# Side-chain substitutions in an antibody Fv against an archaeal protein

## The starting design

The starting design is an antibody Fv modelled against a dinitrogenase iron-molybdenum cofactor biosynthesis domain-containing protein from Methanomassiliicoccales.

Target: MEADKPRMTLDGYYHWISVNGERYEMDVIIHRDGSVTERFEELSIPYKYGFHIPLSEAELDFLKQEKPKKVIIGCGYKGMMDLTLGAKEFMKSFDYVAKTTQDAIQIINEGKEQDFVAIMHVKC

Starting design: VH: EVQLQQSGVELVRAGSSVKMSCKASGYTFILYQMNWVKQRPGQGLEWIGYNNPANGVATYNEKFKGKTTLTVDKSSNTAYMQLRSLTSEDSAVYFCAREDYRLDGGALDYWGQGTTLTVSS VL: DIQMTQIPSSLSASLGDRVSISCRASQDIYEDLNWYQQKPDGTIKLLIYFADRLHSGVPSRFSGSGSGTDYSLTISNLEQEDIATYFCQQFDYDTLTFGGGTKLEIK

The predicted pose of the binder on its target:
């Protein structure tokens, strides 16, 4: 018998996020299986116009493999991470939300959907 | 080890142009923005702008638009700054400085040694 | 544009002293403030980023603090190598702004 994966518990503040008690001081991906890896932020550097690296379609190909029921995007604690036009077009194939990172944390903690991938920007 | 090696001292006439260089080594050039900073004696540091080597796009402090052109050559890992229509106000030391996106907040983690420009009448 | 006021403009202290340098922003900058050291030969290095984070290789006698509009750099137990000019720098949405600098001398 496989035990159900426990609900994830997140918190965070400007410059960090904690996932099940493990602290990360960089942008992260919370994968469908609950594992946490660093965001592929360097792939969006070619799309950087000012001081903010956007979330570009170049970072999103892994979603075609994971095929989550929902994608949750934390756009920074001040909501300053934009999606590129290409990213918005890519995301039309997914049920997704893009919120401030604090709101994204709250959505995950409420636990209404367990089949998700999250991409979490922990700065502005 | 990260190094930014800037071109040598420039003595140029007013009204002309100068192009100075900043050669980067010890890191992946296209992953980090290259900033330029001006320092006149008795005046602090002024941010000029940056170039994103991954796409070649430059962003300028409004004060320096029209005075400067920032470019990169990815094949030689070199950033360039051209100053035009030189006046005595352009006499300064000019630094290149790398911005590490992982530190966030516009932190310039490694600096070149500076290029001294003297503009003569 | 955000204005950065750095005080004092110069400072004279003795070896072993503890000194503090102040940097004030014209508006809240949310700890997006960095500190730099410029040695007498002109070389510049990053000391502190995000108000209080020590950059790699920087001695622990350097520390940063502050929030809102008011920030400081503290150097404890001054050493001869700390002779330098110190600059704060803030990041706003599209620009970087430096303080006027503090020249530190050892008497």
């Amino acid at each position: 018998m496989e035990a159900d994966k426990p609900r994830m518990t997140l918190d965070g503040y400007y410059h960090w996020i904690s996932v099940n008690g493990e602290r990360y001081e960089m942008d992260v991906i919370i994968h469908r299986d609950g594992s946490v890896t660093e965001r592929f932020e360097e792939l969006s550097i070619p799309y950087k116009y000012g001081f903010h690296i956007p979330l570009s379609e170049a970072e999103l190909d892994f979603l075609k493999q994971e095929k989550p029921k929902k994608v949750i995007i934390g756009c920074g604690y001040k909501g300053m991470m934009d999606l590129t036009l290409g990213a918005k077009e890519f995301m039309k194939s997914f049920d997704y939300v893009a919120k401030t990172t604090q709101d994204a944390i709250q959505i995950i903690n409420e636990g209404k959907e367990q089949d998700f991938v999250a991409i979490m920007h922990v700065k502005c | 080890e990260v190094q930014l090696q800037q071109s040598g001292v420039e003595l140029v006439r007013a009204g002309s142009s100068v192009k100075m260089s900043c050669k980067a080594s010890g890191y992946t050039f296209i992953l980090y923005q290259m900033n330029w900073v001006k320092q006149r004696p008795g005046q602090g540091l002024e941010w000029i702008g940056y170039n994103n080597p991954a796409n070649g796009v430059a962003t300028y402090n409004e004060k320096f638009k029209g005075k400067t052109t920032l470019t990169v050559d990815k094949s030689s890992n070199t950033a360039y700054m051209q100053l035009r229509s030189l006046t005595s106000e352009d006499s300064a030391v000019y630094f290149c400085a790398r911005e590490d996106y992982r530190l966030d907040g516009g932190a310039l983690d490694y600096w070149g040694q500076g290029t001294t420009l003297t503009v003569s009448s | 544009d955000i204005q950065m006021t750095q005080i004092p403009s110069s400072l004279s202290a003795s070896l072993g002293d503890r000194v503090s340098i102040s940097c004030r922003a014209s508006q809240d900058i949310y700890e997006d403030l960095n500190w730099y050291q410029q040695k007498p030969d002109g070389t510049i290095k990053l000391l502190i980023y995000f108000a209080d984070r020590l950059h790699s290789g920087v001695p622990s006698r350097f520390s940063g603090s502050g929030s809102g509009t008011d920030y400081s750099l503290t150097i404890s137990n001054l050493e001869q190598e700390d002779i330098a000019t110190y600059f704060c720098q803030q990041f706003d949405y599209d620009t970087l702004t430096f303080g006027g600098g503090t020249k530190l001398e050892i008497k």

Residues are numbered sequentially along each chain, not by an antibody convention. Every structure and every effect on binding is a computational judgement, not a measurement.

The heavy chain sits over target I45 to F51. Heavy-chain Y50, N52, N55 and T59 in CDR-H2 hydrogen-bond to the target backbone, while heavy-chain E99 in CDR-H3 forms a salt bridge with target K48. Light-chain F91 and L96 rest against target F51, and light-chain D32 and F50 lie by target Y14.

Each variant is made from and compared with the reference, the best design so far, initially the starting design.

## Light-chain Y93R

What happens when arginine replaces this CDR-L3 tyrosine?

Result: Predicted affinity is about the same, and the reference stays. The tyrosine lies against target H52 and M80, whereas arginine keeps only M80. New heavy-chain contacts with target F51 and E42 may offset the loss.

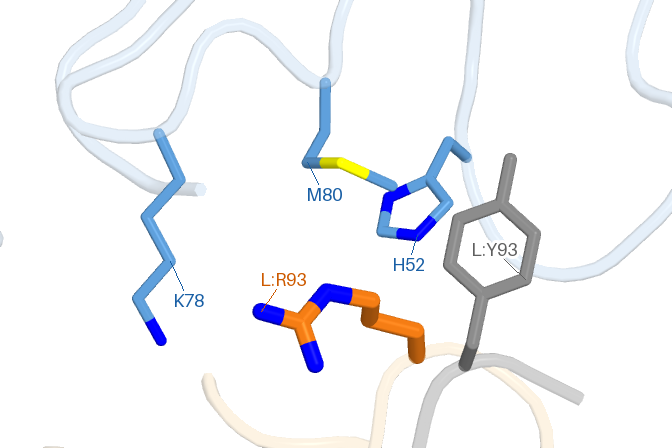
Light-chain Y93R, with the old side chain gray, the new one orange, and target H52, K78 and M80 blue. In every panel, a dashed line is a polar contact in that particular model; the text goes by what most predictions agree on, which may be fewer bonds.

## Light-chain D32K

How does a charge reversal in CDR-L1 fare?

Result: The variant ties with the reference in silico and is set aside. Aspartate touches and hydrogen-bonds to target Y14, but lysine finds no lasting partner. The pose shifts, and the heavy chain trades hydrogen bonds to the backbone of target K48 for bonding to that of G50, which may compensate.

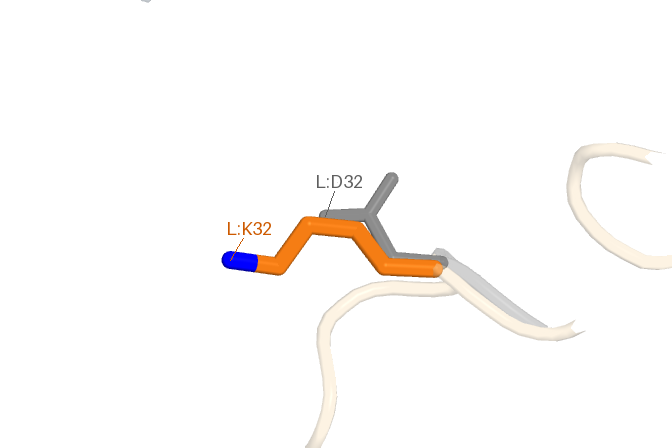
Light-chain D32K, with the old binder overlaid on the new pose.

## Heavy-chain E99K / light-chain Y30K

What follows from placing lysines in both CDR-H3 and CDR-L1?

Result: Predicted affinity is far lower, and neither substitution is kept. Heavy-chain K99 still touches target F51 but loses the salt bridge to K48. Light-chain position 30 switches from target K78 to Y14. Putting a positive charge where an acid pairs with lysine is a plausible cause, although the two effects cannot be separated.

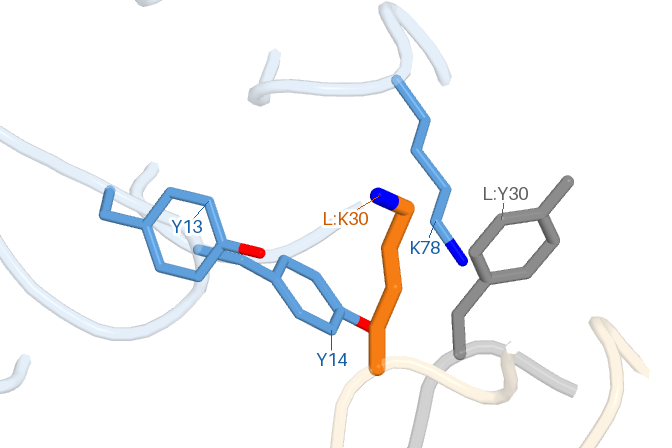
Light-chain Y30K with target Y13, Y14 and K78.

## Light-chain F91L

What does exchanging a CDR-L3 phenylalanine for leucine do?

Result: Predicted affinity is essentially unchanged, so the reference stands. Both side chains rest on target F51, suggesting that a smaller nonpolar group can serve here without an aromatic ring.

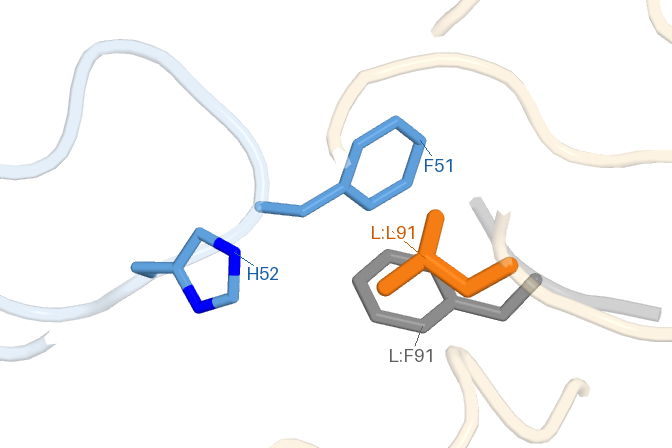
Light-chain F91L with target F51 and H52.

## Light-chain Y93K

How does lysine compare with tyrosine at this position?

Result: The two perform alike in silico, and tyrosine stays. Its packing against target H52 and M80 gives way to glancing contact with these residues and F51. As with arginine, the ring seems dispensable in this reference.

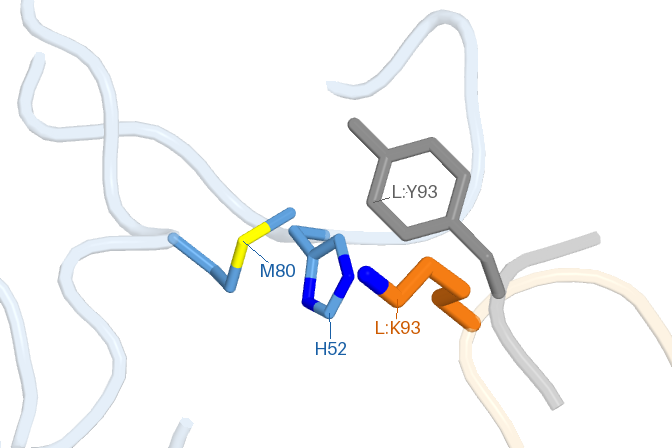
Light-chain Y93K beside target H52 and M80.

## Heavy-chain Q33N/D104S

What comes of shortening a CDR-H1 amide while removing a CDR-H3 charge?

Result: Predicted affinity holds level, and the pair is not adopted. Heavy-chain N33 keeps glutamine's contact with target K48, while S104 gives up aspartate's contact with target K123 and only grazes H15. The backbone of heavy-chain L103 now hydrogen-bonds to target K123, perhaps balancing the CDR-H2 contacts lost at target K48 and Y49.

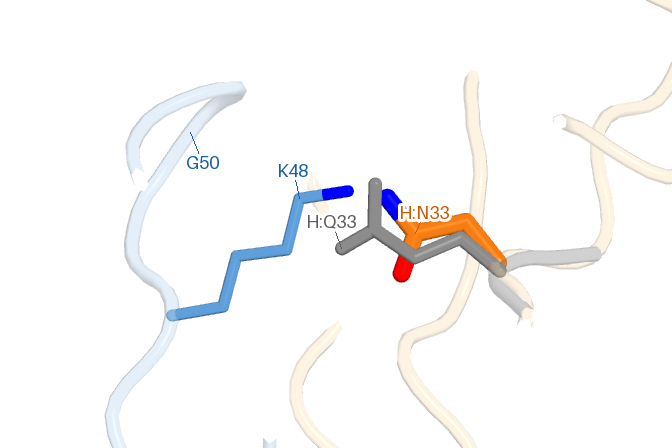
Heavy-chain Q33N with target K48 and G50.

## Heavy-chain Q33Y

What if the same glutamine becomes tyrosine?

Result: The variant underperforms in silico and is dropped. Tyrosine retains the contact with target K48 and also reaches I53, so the contacts alone do not explain the decline. One possibility is that a bulky ring fits poorly beside the salt-bridged lysine.

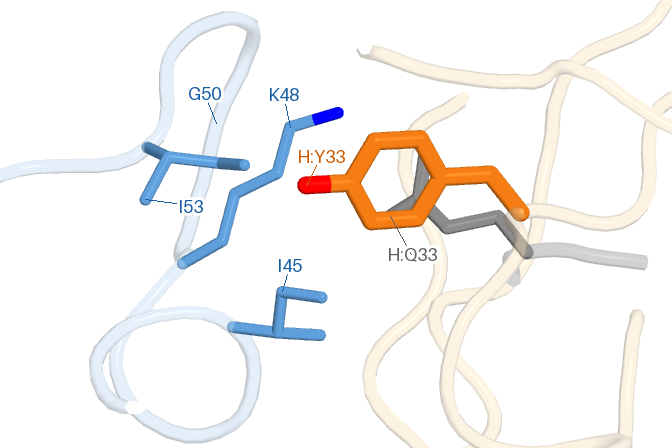
Heavy-chain Q33Y among target I45, K48, G50 and I53.

## Heavy-chain Q33S/G105N

How does serine fare there, together with asparagine in place of a CDR-H3 glycine?

Result: Predicted affinity is higher, and this variant becomes the reference. Serine only brushes target K48, where glutamine packs against it, and heavy-chain position 105 has no stable target contact before or after. Heavy-chain Y50 and Y101 gain contacts with target F51 and E42, but these also appear in variants that do not improve. Extra room near K48 or altered loop flexibility might help, though neither substitution can be credited alone.

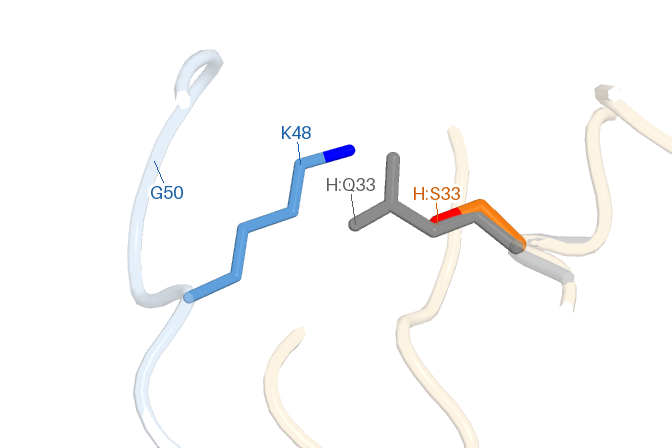
Heavy-chain Q33S with target K48 and G50.

## Heavy-chain D104Q

What is the effect of a longer, neutral side chain at this CDR-H3 position?

Result: Predicted affinity scarcely moves, and aspartate stays. Glutamine preserves the contact with target K123 and adds a hydrogen bond to E41. Meanwhile heavy-chain N52 loses its bond to the backbone of target K48, so gains and losses may cancel.

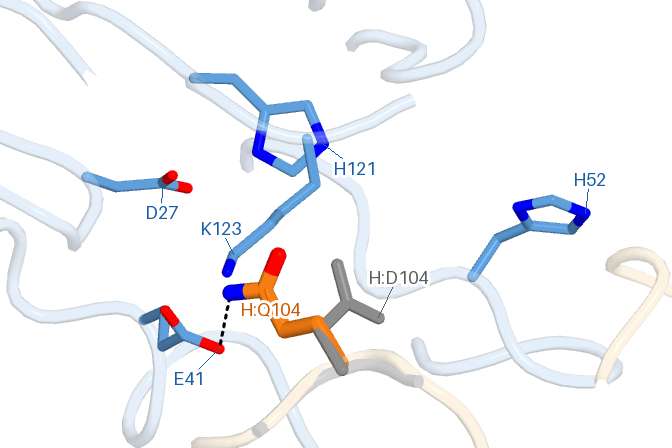
Heavy-chain D104Q with target D27, E41, H52, H121 and K123.

## Heavy-chain D104G

What if that side chain is removed altogether?

Result: The variant matches the reference in silico and is not carried forward. Glycine keeps only a trace of aspartate's contact with target K123, which suggests that this packing contributes little in the present reference.

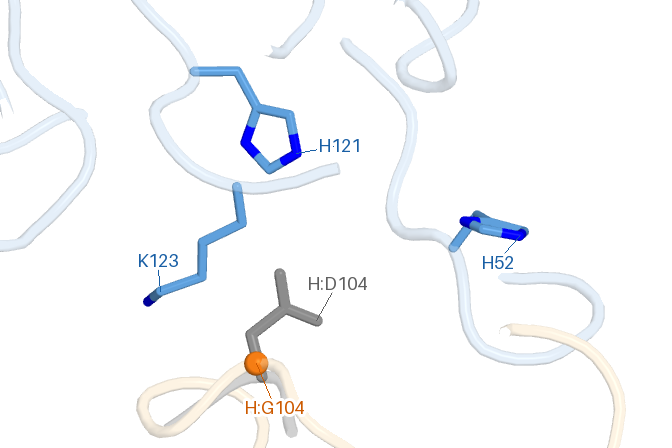
Heavy-chain D104G with target H52, H121 and K123.

## Heavy-chain N52D / light-chain F50Y

What happens when CDR-H2 gains a charge and CDR-L2 a hydroxyl?

Result: The variant underperforms by a wide margin in silico and is discarded. Heavy-chain N52 hydrogen-bonds to the backbone of target I45 and K48, whereas aspartate hardly engages either. Light-chain Y50 keeps the contact with target H15 and adds a hydrogen bond to K123. Aspartate lacks the amide that donates hydrogen bonds to backbone carbonyls, making it the likelier cause, but it is not tested alone.

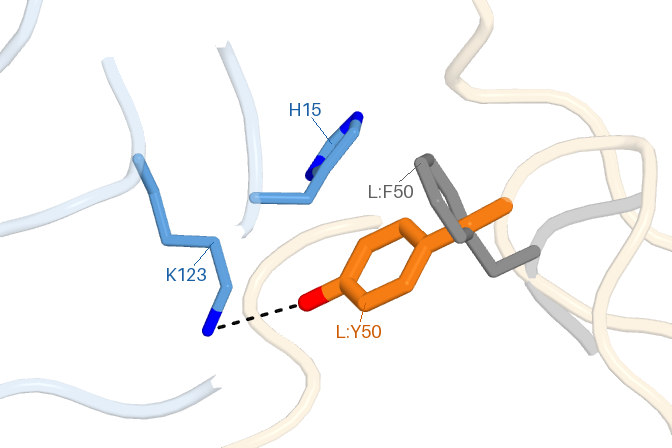
Light-chain F50Y with target H15 and K123.

## Light-chain F91A

How does alanine compare with this CDR-L3 phenylalanine?

Result: The variant outperforms the reference in silico and replaces it. Alanine still touches target F51. Heavy-chain E99 gains contact with F51 too, and heavy-chain Y50 engages target K48 and G50, although heavy-chain N52 and N55 lose their bonds to the K48 backbone. Since leucine makes no difference in the earlier reference, it may take a much smaller side chain to let the target loop settle differently.

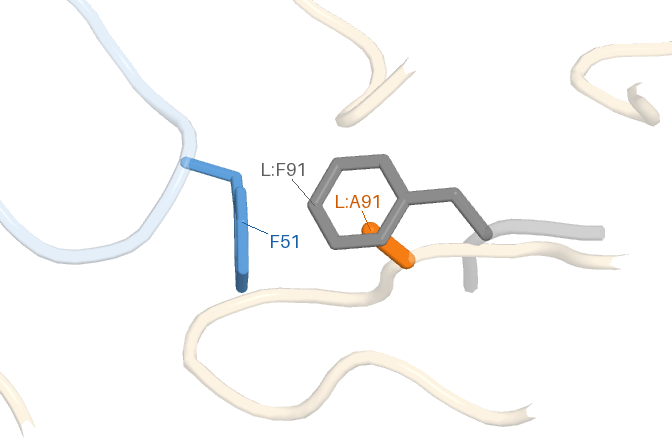
Light-chain F91A beside target F51.

## Heavy-chain Y101G

What does replacing a CDR-H3 tyrosine with glycine do?

Result: Predicted affinity is higher, and the substitution joins the reference. Tyrosine lies against target E42, I45 and I53, while glycine only skims K48, F51 and I53. Neighbouring heavy-chain R102 now meets target E41. Glycine may supply the room or backbone freedom for that arginine to move in.

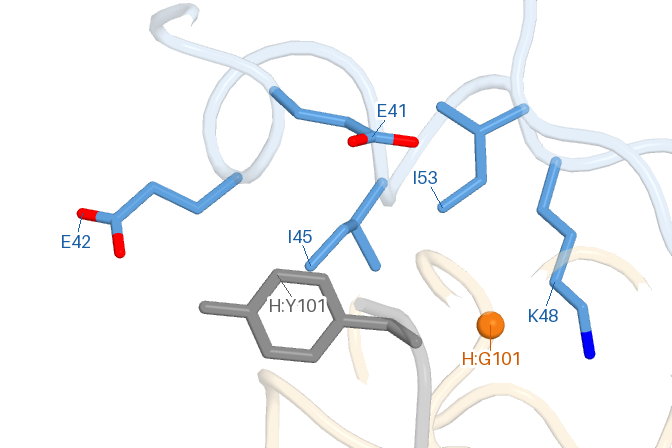
Heavy-chain Y101G with target E41, E42, I45, K48 and I53.

## Heavy-chain I30V / light-chain Y93G

What follows from smaller residues in both CDR-H1 and CDR-L3?

Result: Predicted affinity is much lower, so the reference is retained. Heavy-chain position 30 is marginal to target I45 either way. Light-chain Y93 now lies against target Y49 and H52 and shares a backbone-to-backbone hydrogen bond with F51, all of which glycine loses. Heavy-chain S33 and Y50 lose contacts too.

Glycine may loosen CDR-L3 in a way that arginine and lysine do not. However, those variants come from an earlier reference, and a contribution from the valine cannot be excluded.

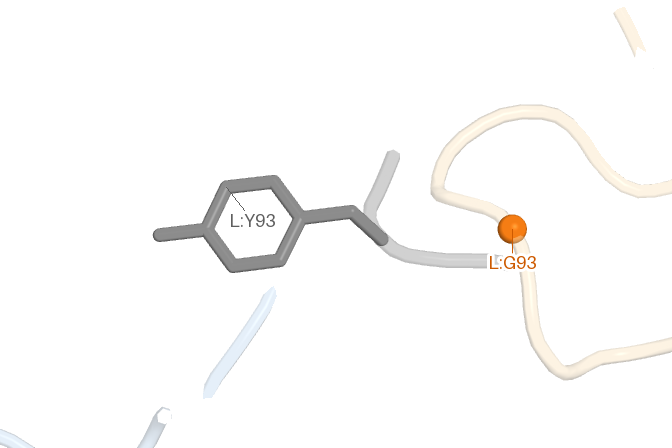
Light-chain Y93G, with the old binder overlaid on the new pose.

## Heavy-chain D104K

How does a charge reversal at this CDR-H3 position fare?

Result: The variant underperforms heavily in silico and is rejected. In this reference, aspartate hydrogen-bonds to target H121 and touches K123, despite lying near the like-charged E41. Lysine holds no lasting contact, and light-chain E31 loses its hydrogen bond to target Y13. Because neutral replacements are tolerated earlier, the cause may be repulsion from target K123, or a greater reliance on aspartate in the altered loop.

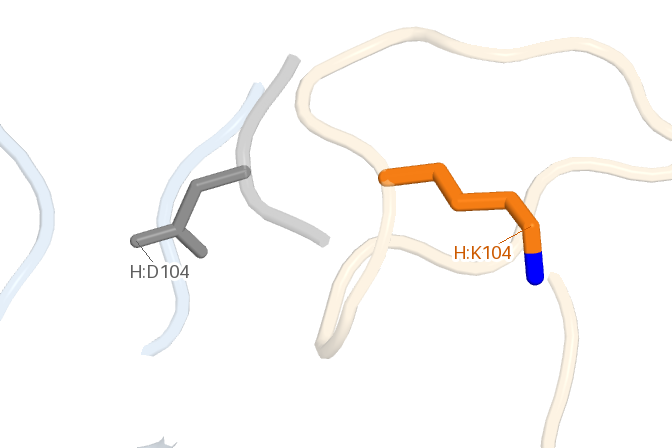
Heavy-chain D104K, with the old binder superimposed on the new pose.

## Heavy-chain L31V/E99W

What happens with valine in CDR-H1 and tryptophan in CDR-H3?

Result: Predicted affinity is far lower, and neither is kept. In the reference, heavy-chain L31 touches target I45, and heavy-chain E99 pairs with target K48 and contacts F51. The variant cannot be placed reliably, so its contacts are unknown. Replacing the salt bridge with a bulky ring is a plausible cause, though the valine may also matter.

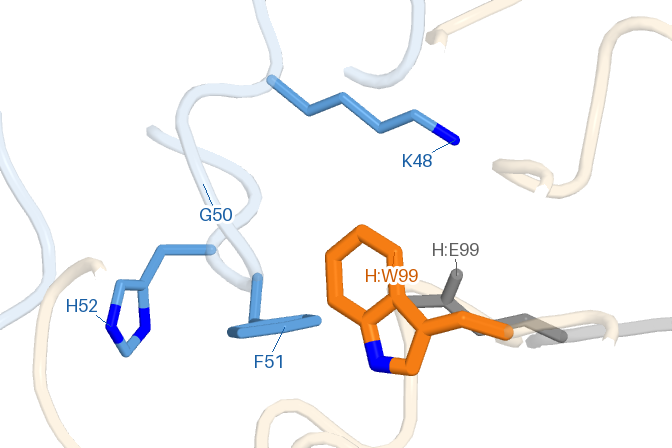
Heavy-chain E99W with target K48, G50, F51 and H52.

## Heavy-chain L31E

What does glutamate do in place of this CDR-H1 leucine?

Result: Predicted affinity is similar, and leucine stays. Both side chains touch target I45, glutamate presumably through its methylene groups. Light-chain Y93 loses contact with target H52 at no evident cost.

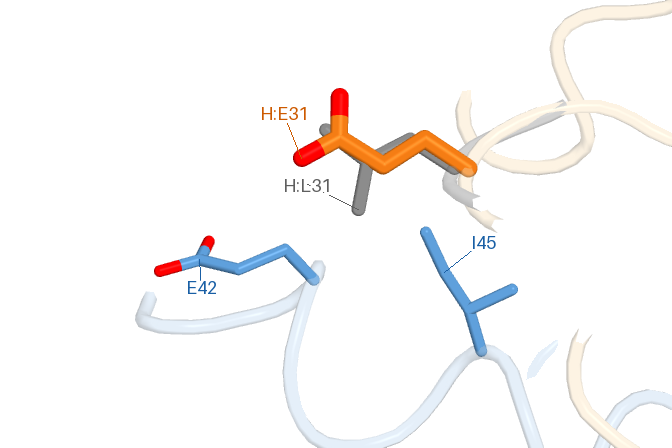
Heavy-chain L31E with target E42 and I45.

## The final design

The best design carries heavy-chain Q33S/Y101G/G105N and light-chain F91A. Its predicted affinity is far higher than that of the starting design, and its interface is modelled with confidence.

Final design: VH: EVQLQQSGVELVRAGSSVKMSCKASGYTFILYSMNWVKQRPGQGLEWIGYNNPANGVATYNEKFKGKTTLTVDKSSNTAYMQLRSLTSEDSAVYFCAREDGRLDNGALDYWGQGTTLTVSS VL: DIQMTQIPSSLSASLGDRVSISCRASQDIYEDLNWYQQKPDGTIKLLIYFADRLHSGVPSRFSGSGSGTDYSLTISNLEQEDIATYFCQQADYDTLTFGGGTKLEIK

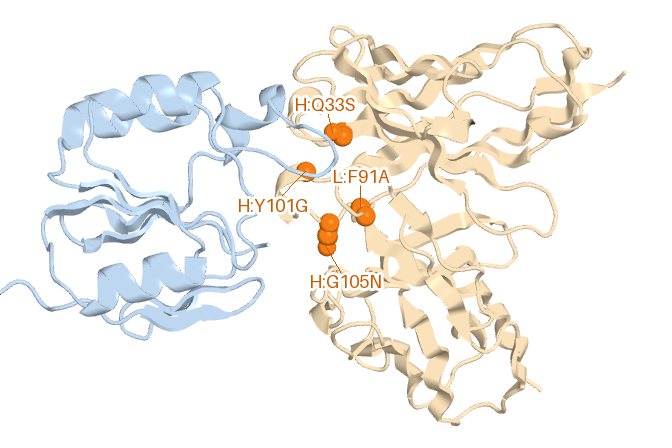
The final complex, with the target pale blue, the binder pale orange and side chains that differ from the start as orange spheres.

## What this target wants from a binder

The predictions favor a binder centred on target K48 and F51. An acid at heavy-chain 99 pairs with K48, supported by a hydrogen bond from heavy-chain S33. Heavy-chain W47 and Y50 and light-chain A91 and L96 give F51 a nonpolar surround. Heavy-chain Y50, N52 and N55 supply polar groups for the nearby target backbone. Further out, heavy-chain R102 lies across target E41, I45 and I53, heavy-chain D104 bonds to target H121, and light-chain R53 pairs with target E25.

They also favor small residues at selected sites: alanine at light-chain 91, glycine at heavy-chain 101, and serine at heavy-chain 33 when paired with asparagine at 105. Light-chain 93 accepts long side chains in the starting design, and heavy-chain 31 accepts leucine or glutamate.

The predictions disfavor tyrosine at heavy-chain 33 and lysine at heavy-chain 104. On evidence from paired substitutions only, they also argue against replacing heavy-chain E99, making heavy-chain N52 acidic, or putting glycine at light-chain 93. Overall, they favor preserving the salt bridge and leaving room around target K48 and F51 over simply adding contacts.